Client: The site on archaeal translation initiation factor 1A is mostly beta strand, with greasy side chains lying among charged ones. How does a binder cover the first kind while accommodating the second? My starting point is a helical minibinder of 72 residues.

Target: MTTNFKKKKPKNFKKNKTFDPTQPIRLRLPRTGELLGVVDQRLGFGKTRVICSDKKIRVCRVPGKLRRSVSAYEGTFCIVKPWEVQSDEKGDVIYTYTRHQAALMQTKGYLKELES

Starting binder: MHPLERRIRALFREEERQVRALRQLMAALRARGLLTPEIEEAFEEYAWAMFRYYGRRFERLRRELRAYYANQ

Backbone model:
């Protein structure tokens, strides 16, 4: 007796990357030593210029998994970890906000430091 | 368009041209097996210096533009 397996489980990969109304929206906030930022200019070589919440402008490395995210919309919001060396000028982008997350951050007032 | 705005745009284009030229040189060296770790480090140091140079120029020009409009 043979099962007529085997409908391969279709995976809709985008299902896990889009809105899921059963999941709470989790806002990643900067921790100690981290800064909010807004992407000013993509520079190439895995780097981007970011205006940070401490009013300093840094050239930041962008890990490959985030490179499309820093260009997802104009003025992408992100979290920056300043380097220990030349910390006023250099950093790493460690997280990027989607447009919807940025809108929620704005509504909740978390972006005030970048608005002035 | 204000002349300072035109200068800022020209500076963006200049920076982009430099990035493209540098990327092309690195790719040519890599294809020939000549991109050693020491050479990669030199390119990295050059890129940081280049972005710092242009960033300082952008900030100066943007500051001048803001001052011009504040005095209008």
């Amino acid at each position: 007796m043979t099962t007529n397996f085997k409908k391969k489980k279709p995976k809709n990969f985008k299902k896990n990357k889009t809105f899921d109304p059963t999941q709470p929206i989790r806002l990643r906030l900067p921790r100690t030593g981290e800064l909010l930022g807004v992407v000013d200019q993509r520079l190439g070589f895995g780097k981007t210029r970011v205006i940070c919440s401490d009013k300093k402008i840094r050239v930041c490395r962008v890990p490959g998994k985030l490179r499309r995210s820093v260009s997802a919309y104009e003025g992408t919001f992100c979290i920056v970890k300043p380097w220990e060396v030349q910390s006023d000028e250099k950093g790493d982008v460690i997280y990027t906000y989607t447009r919807h997350q940025a809108a929620l951050m704005q509504t909740k007032g978390y972006l005030k430091e970048l608005e002035s | 368009m204000h002349p300072l705005e035109r200068r800022i745009r020209a500076l963006f284009r200049e920076e982009e041209r430099q990035v493209r030229a540098l990327r092309q040189l690195m790719a040519a060296l890599r294809a020939r097996g000549l991109l050693t770790p020491e050479i990669e480090e030199a390119f990295e140091e050059y890129a940081w210096a280049m972005f710092r140079y242009y960033g300082r120029r952008f900030e100066r020009l943007r500051r001048e533009l803001r001052a011009y409009y504040a005095n209008q």

Consultant: Burying nonpolar surface generally pays, while burying a charge without a partner costs. The starting design approaches this with two helices, which together surround the target's F45 and form salt bridges to its D40, K47, R49 and E89. All structures and outcomes here come from computation, not experiment.

Client: Is V19A predicted to make the binder stickier?

Consultant: No, less sticky. V19, on the binder's first helix, rests against the target's F45. Alanine lacks two of valine's methyl groups and probably covers the ring less well, though the variant has no reliable docked structure to confirm that.

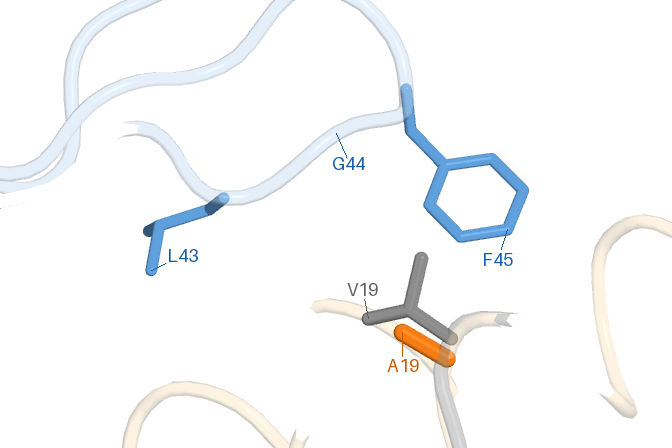
V19A overlaid on the earlier pose near target L43, G44 and F45, with the old side chain gray, the new one orange and target residues blue. In every panel, a dashed line is a polar contact in that particular model; the description keeps to bonds found in a majority of the models.

Client: Tell me plainly whether E15K helps or harms.

Consultant: It harms predicted binding greatly. E15, also on the first helix, forms a salt bridge with the target's R49. The variant's placement is uncertain, but lysine would plausibly turn that attraction into repulsion.

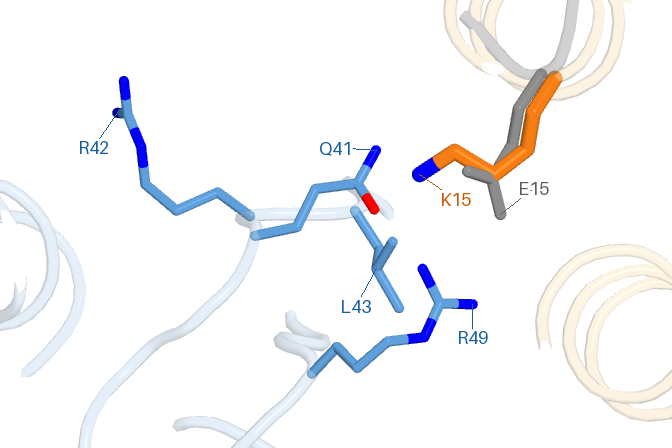
E15K overlaid on the earlier pose near target Q41, R42, L43 and R49.

Client: I need something at least as good as the best design so far. Does E44D clear that bar?

Consultant: No, it is predicted to fall far short. E44, on the binder's second helix, pairs with the target's K47. Aspartate keeps the charge with one less methylene, so reach may be limiting in this design, but no dependable pose shows the cause.

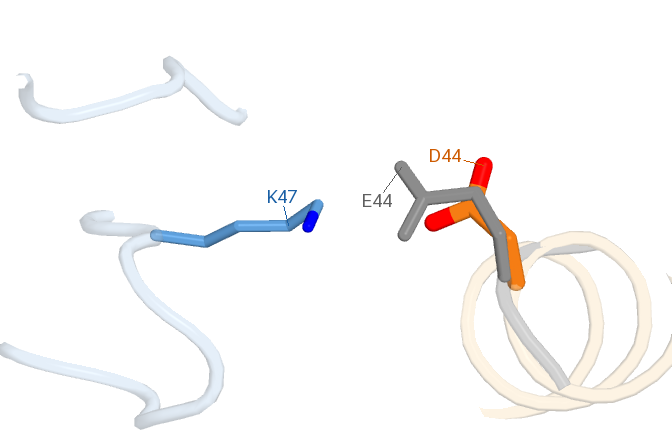
E44D overlaid on the earlier pose near target K47.

Client: Does E16Q strengthen the modelled hold on the target?

Consultant: Yes, it strengthens predicted binding and is carried forward. E16, on the first helix, has no consistent partner, whereas glutamine grazes the target's R42 and L43. The binder's A47 also comes to rest on target F45. Removing the charge may let the helices settle differently, although such light contacts explain little.

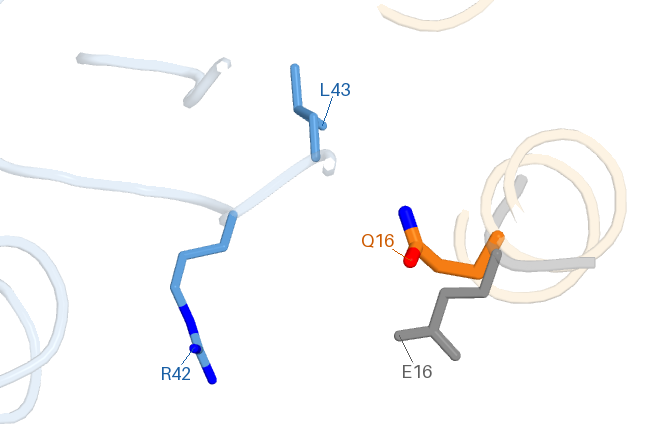
E16Q with target R42 and L43.

Client: Should L22Y make that design stickier?

Consultant: No, far less sticky in the prediction. L22 is another first-helix residue lying against the target's F45. With tyrosine, no convincing complex emerges. Its larger, rigid ring may crowd the space around F45.

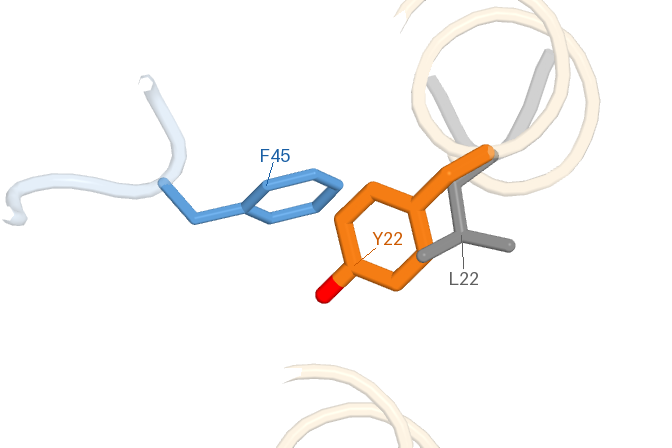
L22Y overlaid on the earlier pose near target F45.

Client: Does V19L help or harm?

Consultant: It harms computed binding badly. Leucine keeps valine's contact with target F45 and adds one with L43, but the binder's W48 loses target R61 and its F51 loses target F45. I infer that the longer side chain shifts the second helix, so a local gain costs packing elsewhere.

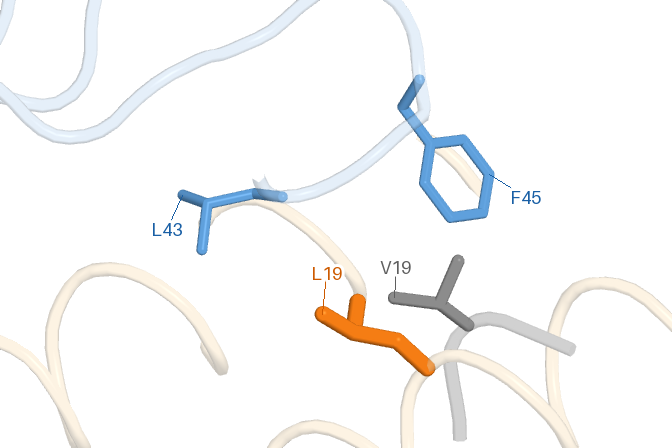
V19L with target L43 and F45.

Client: Does E15D at least match the best design so far?

Consultant: No, its predicted binding falls far short. The variant cannot be placed with confidence, and aspartate may be too short to reproduce glutamate's bridge to target R49. Together with E15K, this suggests that both charge and length matter here.

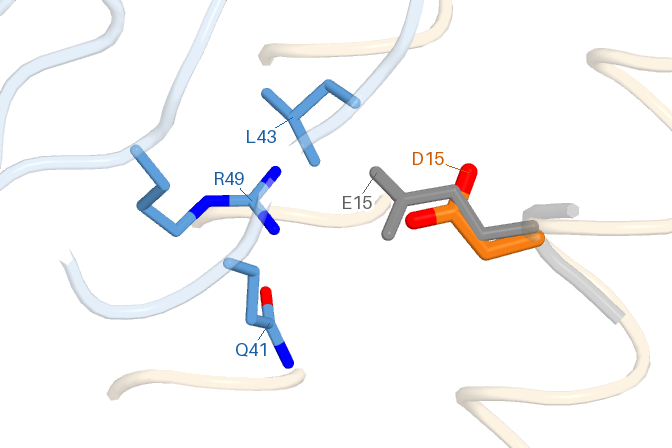
E15D overlaid on the earlier pose near target Q41, L43 and R49.

Client: Is F51Y expected to strengthen the hold?

Consultant: No, modelled binding gets much weaker. F51, on the second helix, nestles among the target's L43, F45, K47 and V59, with a backbone hydrogen bond to R49. Tyrosine keeps all of these except F45, while the binder's A47 also loses F45 and its W48 loses target R61. The added hydroxyl probably fits poorly in this largely nonpolar spot.

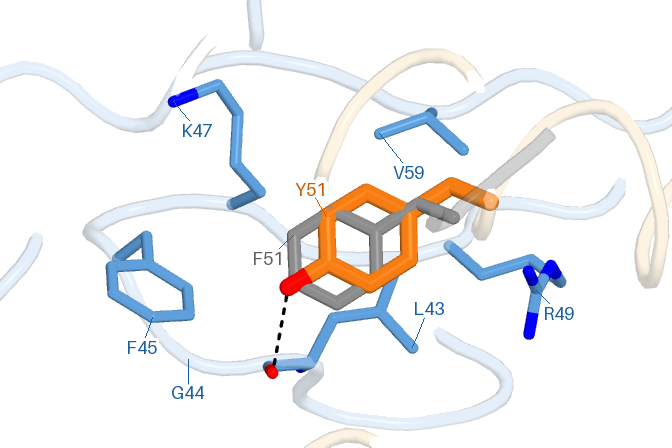
F51Y with target L43, F45, K47, R49 and V59.

Client: Does F12K make the modelled binder stickier?

Consultant: Yes, it is predicted to be stickier, and the substitution joins E16Q. F12, on the first helix, leans on the target's Q41. Lysine preserves that contact and adds a salt bridge to target D40. The binder's E15 also gains a hydrogen bond to Q41, and its R62 meets target I51. Lysine seems to suit this polar patch by offering a hydrocarbon stem for packing and a charged tip for pairing.

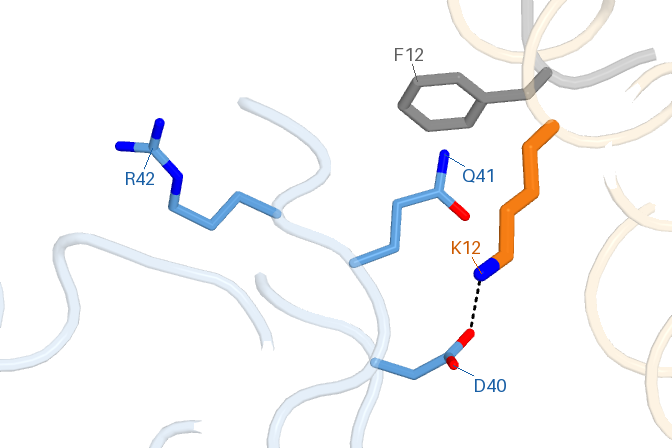
F12K with target D40, Q41 and R42.

Client: Plainly, does W48I help or harm?

Consultant: It harms predicted binding severely. In the best design so far, W48 on the second helix spans the target's K47, V59, W83 and K90. Isoleucine yields no trustworthy pose. A compact, branched side chain presumably cannot replace a broad ring lying against both hydrophobic residues and lysines.

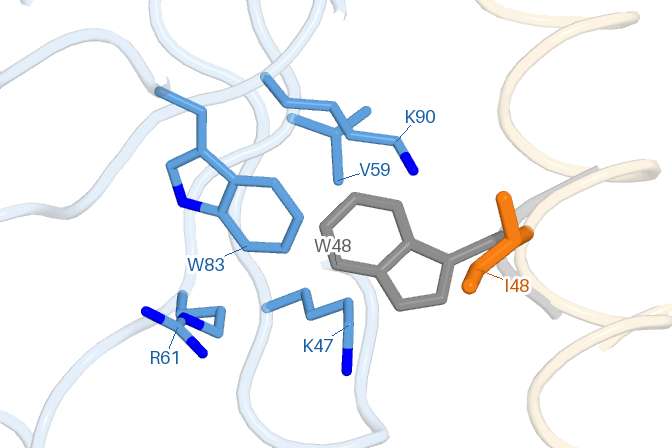
W48I overlaid on the earlier pose near target K47, V59, R61, W83 and K90.

Client: Does W48L clear the bar?

Consultant: No, the prediction puts it far below. Of tryptophan's partners on the target, leucine retains only K47. The first helix suffers too, as its K12 stops packing against target Q41 and its V19 leaves target F45. Being hydrophobic is apparently not enough at this position.

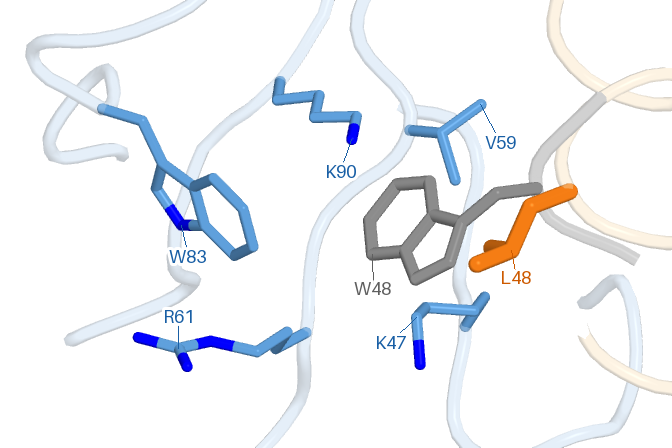
W48L with target K47, V59, R61, W83 and K90.

Client: Does G55T strengthen the computed hold?

Consultant: Yes, predicted binding strengthens, and it is kept alongside E16Q and F12K. G55, on the second helix, only brushes the target's R49. Threonine hydrogen-bonds to R49 and fits against both it and target I57. The binder's R66 gains a hydrogen bond to the backbone of target S116, although its E15 loses the one to target Q41 and its F51 loses the backbone bond to R49. Threonine's hydroxyl and methyl likely fill a vacancy between a charged neighbor and a greasy one.

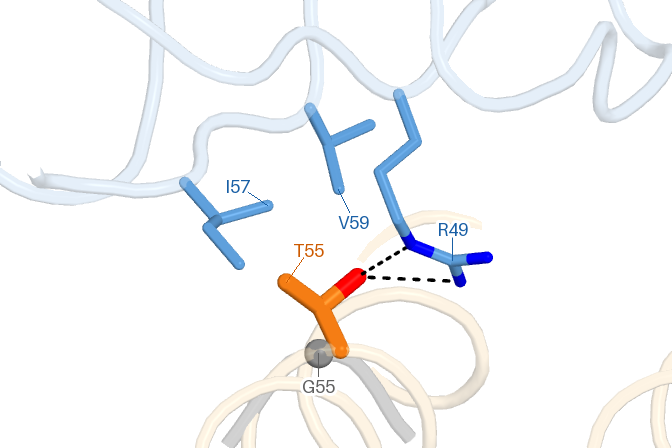
G55T with target R49, I57 and V59.

Client: Would you expect L22A to make it stickier?

Consultant: No, it is modelled as about equally sticky, so leucine stays. Alanine still touches the target's F45. Given the tyrosine result, this position appears to tolerate shrinking much better than enlargement.

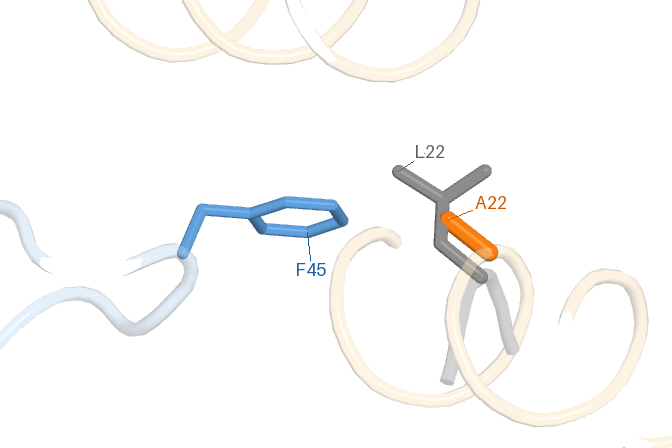
L22A with target F45.

Client: On the present design, does E44D help or harm?

Consultant: Neither, really, according to the prediction, and glutamate stays. Aspartate makes the same salt bridge to target K47. This substitution fares very poorly in the starting design, so the shorter side chain is not a liability everywhere. The substitutions adopted since may steady the interface enough to accommodate it, but no trial isolates which one matters.

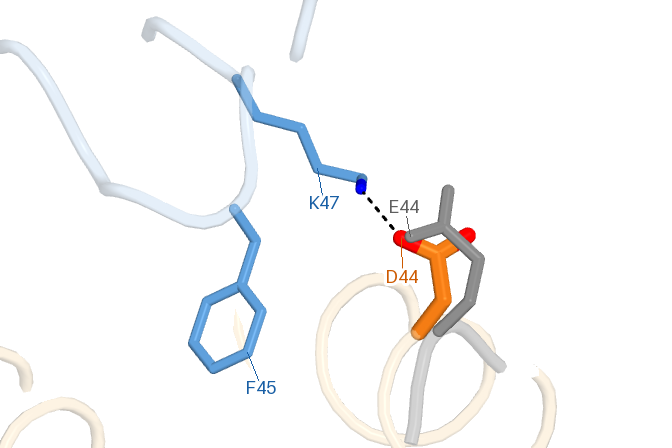
E44D with target F45 and K47.

Client: Is F51D at least as good as the best design so far?

Consultant: No, computed binding falls far short. Aspartate still touches target L43 and V59, but loses F45 and forms a salt bridge with K47, while the binder's E44 loses its own bridge to that lysine. On the first helix, E15 gains a hydrogen bond to target Q41, Q16 gains one to the backbone of target R42, and V19 reaches target L43. These apparently cannot repay losing the ring and putting a charge among greasy residues.

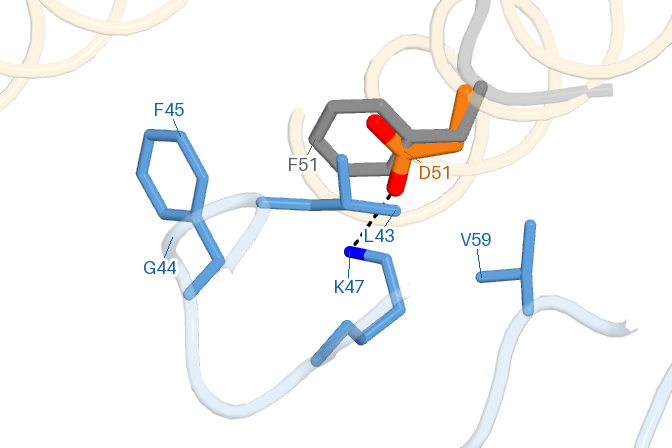
F51D with target L43, F45, K47 and V59.

Client: Does F58I tighten the predicted grip?

Consultant: No, modelled binding stays roughly where it is, and phenylalanine is retained. F58, on the second helix, lies across the target's D40, R49 and I57. Isoleucine merely skims R49, and the binder's R66 loses its hydrogen bond to target S116. The contacts do not explain why this costs so little.

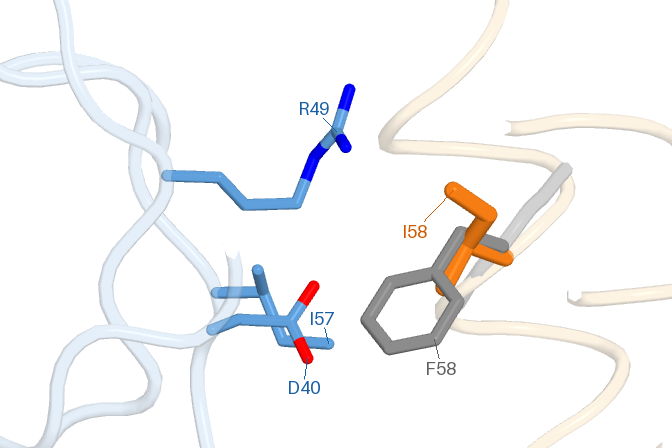
F58I with target D40, R49 and I57.

Client: Is the V19N variant computed to be stickier?

Consultant: No, less sticky, so valine stays. Asparagine trades packing against target F45 for a hydrogen bond to the backbone of target L43. The binder's F51 and E59 gain backbone hydrogen bonds with target R49 and I57, but its W48, T55 and F58 lose packing against target R61, R49 and D40, respectively. Taken with alanine and leucine, this suggests that the position prefers a nonpolar side chain of valine's size.

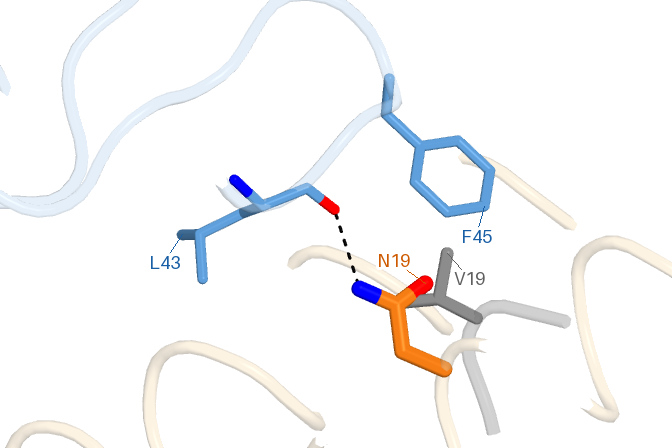
V19N with target L43 and F45.

Client: Which design comes out best overall?

Consultant: The one carrying F12K/E16Q/G55T. It is predicted to bind far better than the start, and its interface is modelled with confidence.

Final binder: MHPLERRIRALKREEQRQVRALRQLMAALRARGLLTPEIEEAFEEYAWAMFRYYTRRFERLRRELRAYYANQ

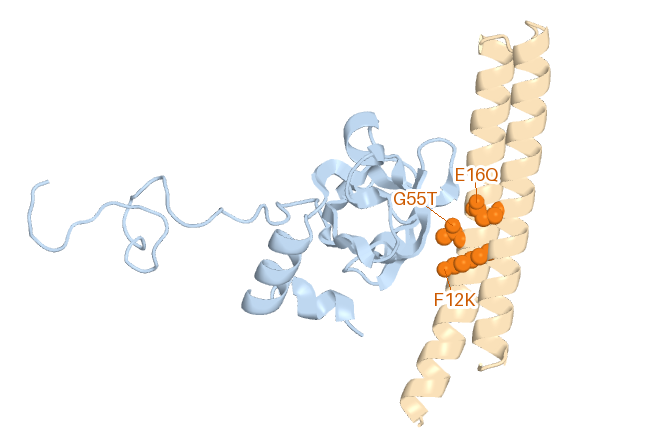
The whole final complex, with the target pale blue, the binder pale orange and the F12K/E16Q/G55T side chains as orange spheres.

Client: What does this target want from a binder?

Consultant: The predictions favor an aromatic core on the binder's second helix, with tryptophan at 48 spread over the target's K47, V59, R61, W83 and K90, and phenylalanine at 51 among its L43, F45, K47 and V59. The binder's V19, L22, M26 and A47 complete the nonpolar cover around target F45, with valine preferred at 19 and alanine tolerated at 22.

Around that core, they favor matched polar partners: lysine at binder position 12 for target D40, glutamate at 15 for target R49, an acid at 44 for target K47, and threonine at 55 for target R49 and I57. Glutamate is the safer acid at 44, glutamine is preferred to glutamate at 16, and 58 accepts isoleucine as well as phenylalanine.

On the binder, they argue against an aliphatic replacement at 48, a hydroxyl or negative charge at 51, extra bulk at 19 or 22, a smaller or polar residue at 19, and shortening or reversing the charged side chain at 15. A new contact seems worth having only when the packing at the core survives it.